The target is elongation factor 1-beta from Archaeoglobus fulgidus.

Target sequence: MGSVMMKIRVMPSDVDVDLNEVLEKIKNIQMEGVEIRDSAIQPIAFGLKAIVLMAVMPDMEGIGDRYIEEIGKIEGVESVEIEDMELL

Starting binder: MRYYRRDILGSAFRTFRLGERRLQLDIDRIRRNGPDDEDGGGPEEDIERLLRAFEARSERFMAEQMEEARRQAQ

This is the structural model for those sequences.
């Protein structure tokens, strides 16, 4: 069974959301097999920033969807978008 | 997960909406610090510059996102 790397963009619900606080809450999500390989707060457009994650997880049905759903529950998150996905 | 397709236009609209929110906050800030503090050129020229820059950037941004969406559909 292989692994999947997902590049995930996390969009704030408003311009005043503290993305560092959101990122810390993302790092505290406990899901077996899921590892954040890299994370950053990056400019996207119009002077706005978003969180970009590179996460690796088992290539198992539903695990990616669950991770995305858990991130979306965090206060200040409007959307969680998969930018890329690659089998490793 | 192997058959992933991005919601490029949805993402673009959400980004644009936040951009508009940011622009409005910048305008509000300029108006709060405006004519009561200065004798020289007014804040309206700064606001006009921000509006023109945002319009140009948003047109380019949306065009790029529509092209990317078209490429993905092929």
């Amino acid at each position: 069974m292989g692994s999947v790397m997902m590049k995930i963009r996390v969009m704030p619900s408003d311009v005043d959301v503290d993305l560092n606080e959101v990122l810390e809450k993302i790092k505290n999500i406990q899901m077996e097999g899921v590892e954040i390989r890299d994370s950053a707060i990056q400019p996207i457009a119009f002077g706005l920033k978003a969180i970009v994650l590179m996460a690796v997880m088992p290539d198992m049905e539903g695990i990616g969807d669950r991770y995305i759903e858990e991130i979306g529950k965090i206060e200040g998150v409007e959307s969680v978008e998969i930018e890329d996905m690659e089998l490793l | 997960m192997r058959y992933y397709r991005r919601d490029i236009l949805g993402s673009a609209f959400r980004t644009f909406r936040l951009g508009e929110r940011r622009l409005q906050l910048d305008i509000d800030r300029i108006r709060r610090n405006g004519p009561d503090d200065e004798d020289g050129g007014g804040p309206e020229e700064d606001i006009e510059r921000l509006l023109r820059a945002f319009e140009a950037r948003s047109e380019r941004f949306m065009a790029e996102q529509m092209e990317e969406a078209r490429r993905q559909a092929q």

All structures and binding outcomes described here are computed rather than measured.

## Candidate 1: R57E

What happens when R57E reverses a charge in the binder's second helix?

Result: Predicted affinity rises. The arginine lies against target F46, and the glutamate keeps that contact while adding a hydrogen bond to the F46 backbone. A carboxylate is a good acceptor for a backbone amide, which may explain the gain. This candidate becomes the template, the design on which further substitutions are made.

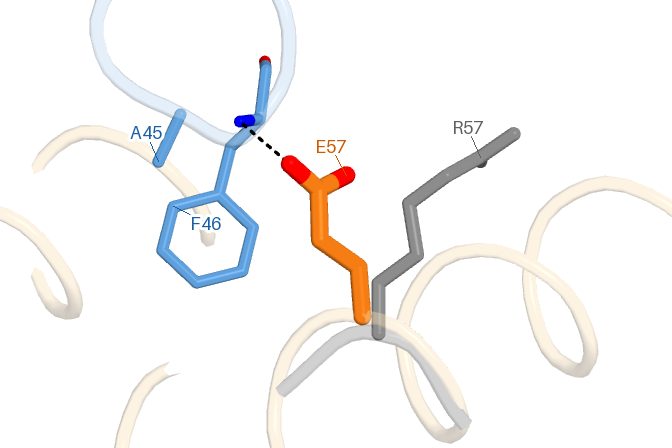
R57E beside target A45 and F46, with the old side chain in gray, the new one in orange and target residues in blue. In every panel, a dashed line is a polar contact in that particular model; the discussion ignores those that don't recur across predictions.

## Candidate 2: M1Q/L18I/L25K

How does M1Q/L18I/L25K, in the binder's opening loop and first helix, compare with the template?

Result: It comes out slightly ahead in the prediction. Binder position 18 keeps target L48 but trades P12 and D14 for M11 and E78. Position 25 exchanges a nonpolar contact with target V15 for a salt bridge to D14, while position 1 has no stable partner either way. Binder R21 shifts its salt bridge from target D14 to E78 and gains a hydrogen bond to the S13 backbone. Lysine plausibly suits this acidic patch, but no single substitution can be credited. All three enter the template.

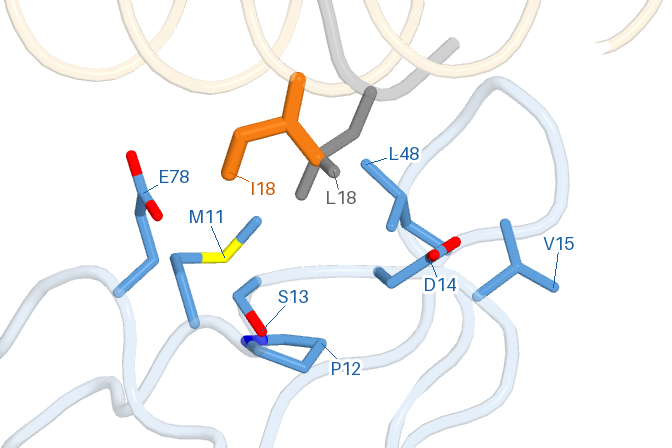
L18I among target M11, P12, D14, L48 and E78.

## Candidate 3: F16L

Does F16L, which removes an aromatic ring from the first helix, make a difference?

Result: Predicted affinity is essentially unchanged. Leucine touches target F46 as phenylalanine does, suggesting that this contact does not need a ring on the binder's side. The template keeps F16.

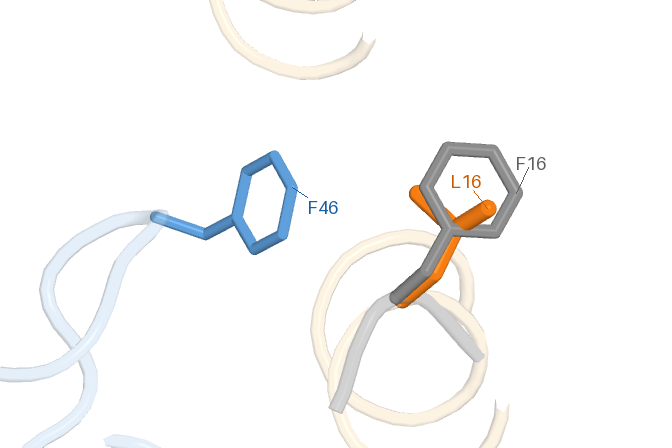
F16L next to target F46.

## Candidate 4: R14N

What does R14N, a shorter and neutral side chain in the first helix, do?

Result: It is predicted to weaken binding. The arginine's salt bridge with target E81 gives way to a hydrogen bond with S79, and binder R22 loses its bridge to target D14. New salt bridges form elsewhere, but they apparently do not make up for these charge pairs. R14 stays.

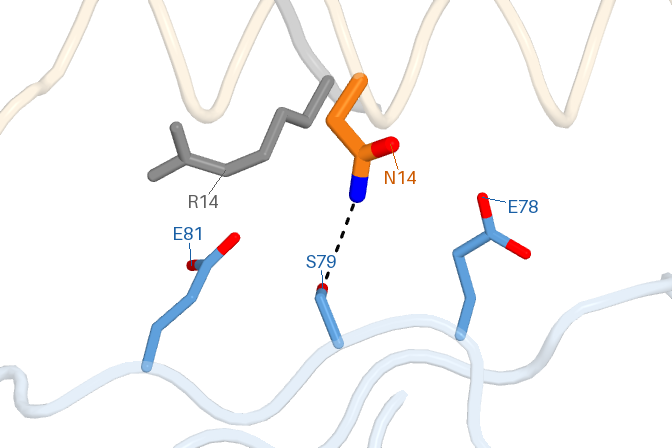
R14N near target E78, S79 and E81.

## Candidate 5: R6N/R14N/T15V

How does the binder fare with R6N/R14N/T15V, spanning the opening loop and first helix?

Result: It is a far poorer predicted binder. Two salt bridges disappear, from binder R6 to target E83 and from binder R14 to target E81. The asparagines form hydrogen bonds instead, N6 with the target's I82 backbone and N14 with its S79 and E81. Binder V15 adds target I44 to the threonine's contacts, while binder Y4 stops resting on target I82, E83 and D84. Removing two positive charges beside an acidic strand is a likely cost, though the loss cannot be divided among the substitutions. None is kept.

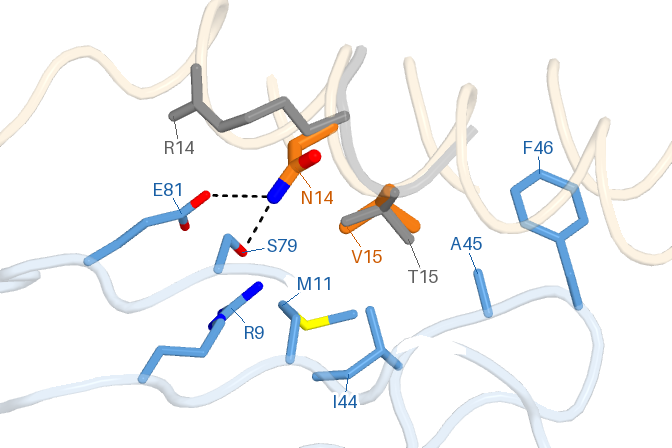
T15V and R14N with target M11, I44, F46, S79 and E81.

## Candidate 6: E57I

What follows when E57I puts a branched, nonpolar side chain in the second helix?

Result: Predicted affinity falls sharply. Isoleucine still touches target F46, but its side chain cannot hydrogen-bond to the backbone there. Binder Y4 and T15 also lose some packing. Arginine, glutamate and isoleucine all reach F46 from this position, yet only glutamate makes the hydrogen bond, which probably sets it apart. The template retains E57.

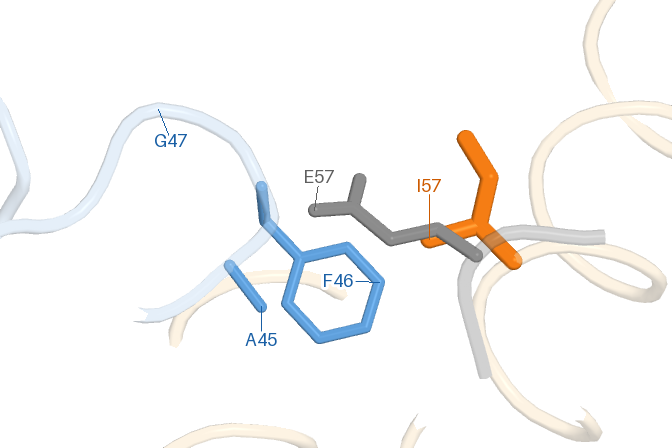
E57I beside target A45, F46 and G47.

## Candidate 7: R22N

Does the prediction move when R22N takes a charge off the first helix?

Result: The candidate scores about level with the template. The arginine's salt bridges to target D14 and D16 are gone, and asparagine simply lies against D14 and V15. These bridges seem to add little, perhaps because water competes well for charges on a loop. R22 remains.

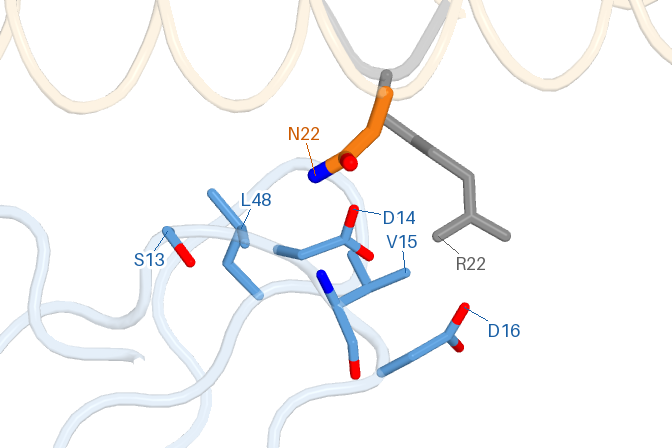
R22N at the target loop containing D14, V15 and D16.

## Candidate 8: D46V

What is the effect of D46V, which replaces an acidic residue in the binder's second helix?

Result: It is predicted to strengthen binding. Neither aspartate nor valine has a lasting contact with the target, so the contacts do not explain the gain. Shedding a negative charge might help against an acidic partner, or the effect may lie within the binder's own fold. V46 joins the template.

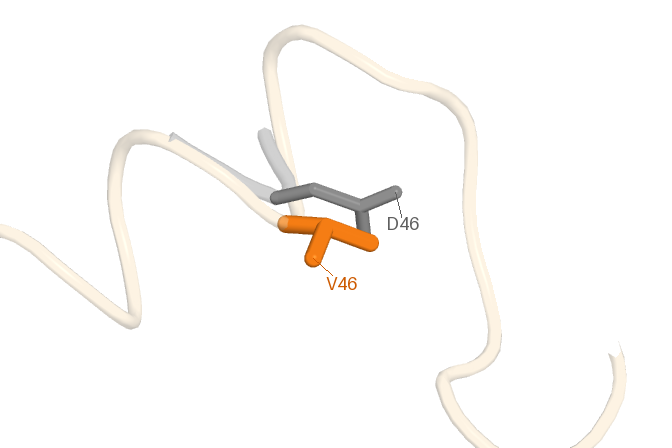
D46V on the binder, with no target residue near enough to be drawn.

## Candidate 9: S11K/F16T/R22F

Where does S11K/F16T/R22F, all in the first helix, place the design?

Result: It comes out far behind in the prediction. Binder S11's hydrogen bond to target E81 is lost, and lysine instead runs along E81 and bonds to the I82 backbone. Binder T16 still touches target F46. Binder F22 spreads over target S13, D14, V15 and L48 without the arginine's salt bridges, and binder T15 loses target M11. Because position 22 tolerates losing its charge in R22N, those bridges alone are an unlikely explanation, but the cause is not isolated. The template is unchanged.

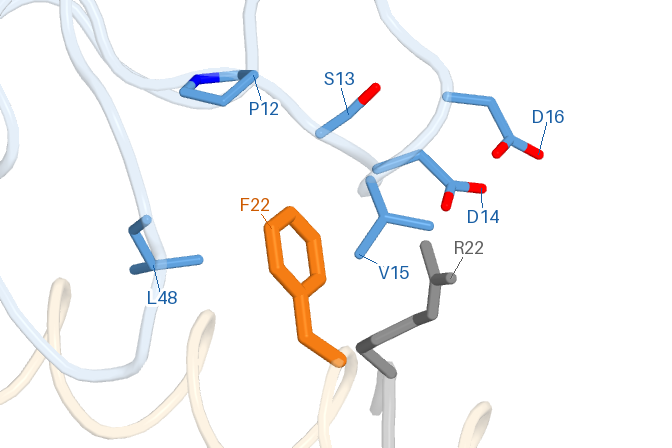
R22F against target S13, D14, V15, D16 and L48.

## Candidate 10: S11D

How does S11D, which adds a negative charge early in the first helix, perform?

Result: It scores below the template. Serine forms a hydrogen bond with target E81, whereas aspartate brings its carboxylate close to those of E81 and E83. Repulsion, together with the missing bond, is the likely reason. S11 is retained.

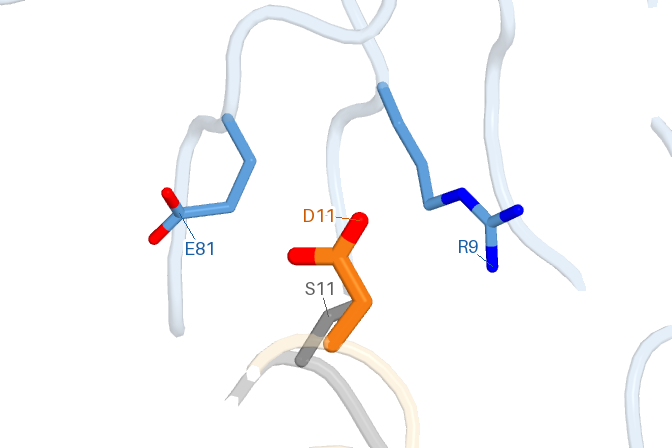
S11D near target R9 and E81.

## Candidate 11: S58F

What if S58F replaces a small side chain in the second helix with a large one?

Result: Predicted affinity holds about steady. Both residues contact target F46, and the ring finds no additional partner. Elsewhere, binder R2 gains target M85, while binder Y4 loses its hydrogen bond to target I82. Extra bulk appears to be tolerated without benefit, and S58 stays.

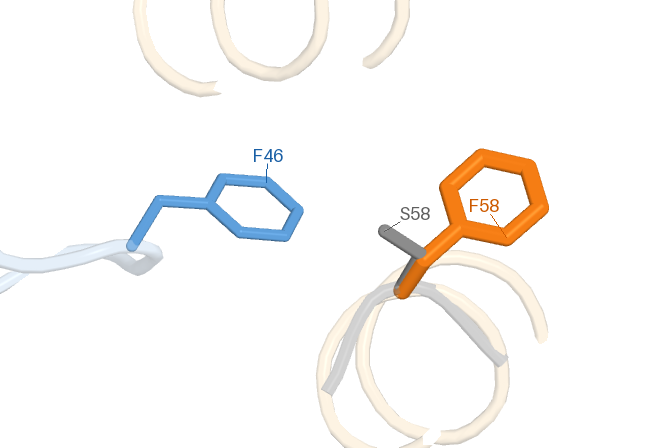
S58F alongside target F46.

## Candidate 12: T15V

What does T15V do alone, swapping a hydroxyl for a methyl group in the first helix?

Result: The candidate is a poorer predicted binder. Valine keeps target M11 and F46 and adds I44, so its own contacts do not account for the drop. However, binder Y4 loses both its hydrogen bond and its packing with target I82, and binder I18 loses target M11. Valine may shift how the binder sits, at the expense of other contacts. The template keeps T15.

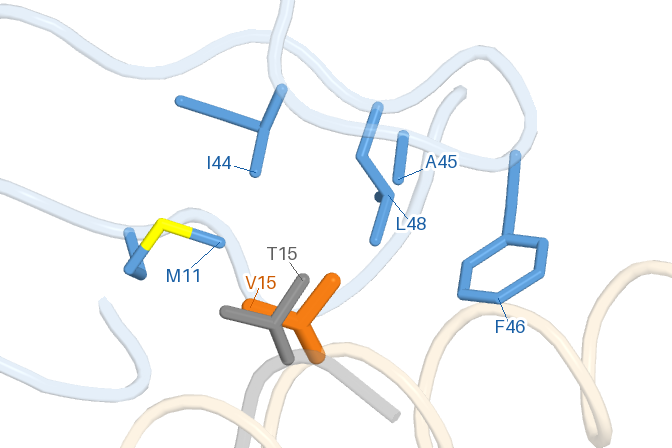
T15V among target M11, I44, A45, F46 and L48.

## Candidate 13: I8V/R22Q/S58A

How does I8V/R22Q/S58A, which trims side chains in both helices, turn out?

Result: Predicted affinity falls. Binder position 8 has no regular target partner before or after. Binder Q22 stays against target V15 and bonds to its backbone, but lacks the bridges to D14 and D16. Binder A58 still meets target F46, although binder F16 no longer does. Other single substitutions at 22 and 58 are neutral, and none of these three is tested alone, so the source of the loss is unclear. None is carried forward.

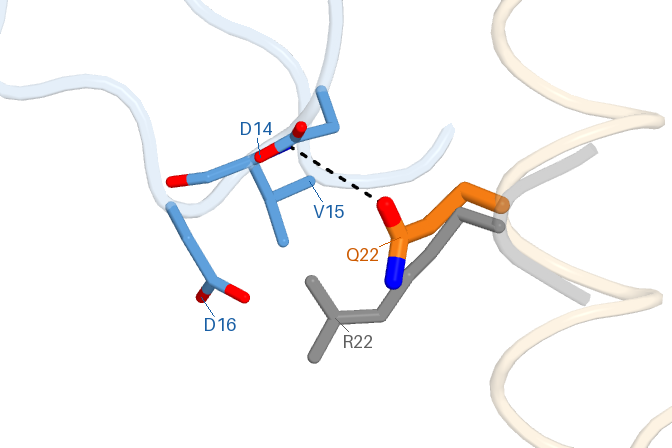
R22Q beside target D14, V15 and D16.

## Candidate 14: I18V

Does it matter if I18V shortens a first-helix side chain by one carbon?

Result: The prediction is about the same. Valine keeps target L48 and E78 but no longer reaches M11, while binder S11 gains a hydrogen bond to target R9. The lost contact may be minor or offset by gains elsewhere. I18 remains.

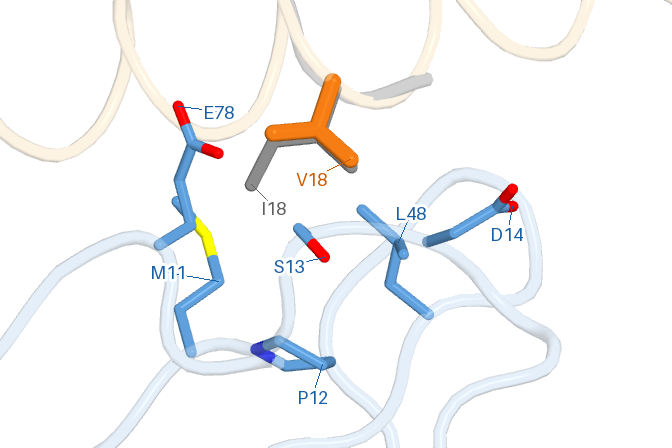
I18V with target M11, L48 and E78.

## The final design and what the target favors

The best design is candidate 8, which carries M1Q/L18I/L25K/D46V/R57E. It is a far better predicted binder than the starting design, and its interface is modelled with confidence.

Final binder: QRYYRRDILGSAFRTFRIGERRLQKDIDRIRRNGPDDEDGGGPEEVIERLLRAFEAESERFMAEQMEEARRQAQ

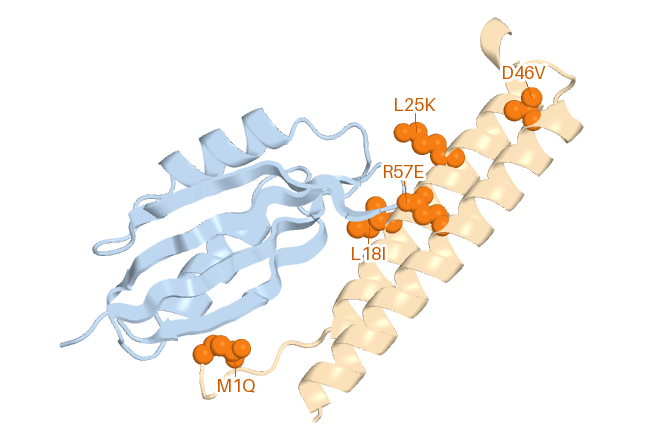
The whole final complex, with the target in pale blue, the binder in pale orange and side chains that differ from the start as orange spheres.

The predictions favor a binder that surrounds target F46, here using T15, F16, F54, E57, S58 and F61. The clearest preference is for glutamate at 57, which hydrogen-bonds to the target backbone. Threonine is favored over valine at 15, whereas position 16 accepts leucine and position 58 accepts phenylalanine.

Along the target strand from E81 to M85, the predictions favor a small hydrogen-bond donor at binder position 11 and a long, positive side chain at 14, both directed at target E81. Binder Y4 and R6 also lie along this strand. Y4 loses contacts in several poorer candidates, but also in some neutral ones, so its importance is uncertain.

Near the target's S13 to D16 loop and E78, binder R21, R22 and K25 supply complementary charge, although asparagine serves about as well at 22. A branched nonpolar residue, isoleucine or valine, suits binder position 18 against target L48. Away from the interface, valine is favored over aspartate at binder position 46.

The predictions argue against an acidic residue at binder position 11, a short neutral one at 14, valine at 15, and side chains at 57 that give up the backbone hydrogen bond.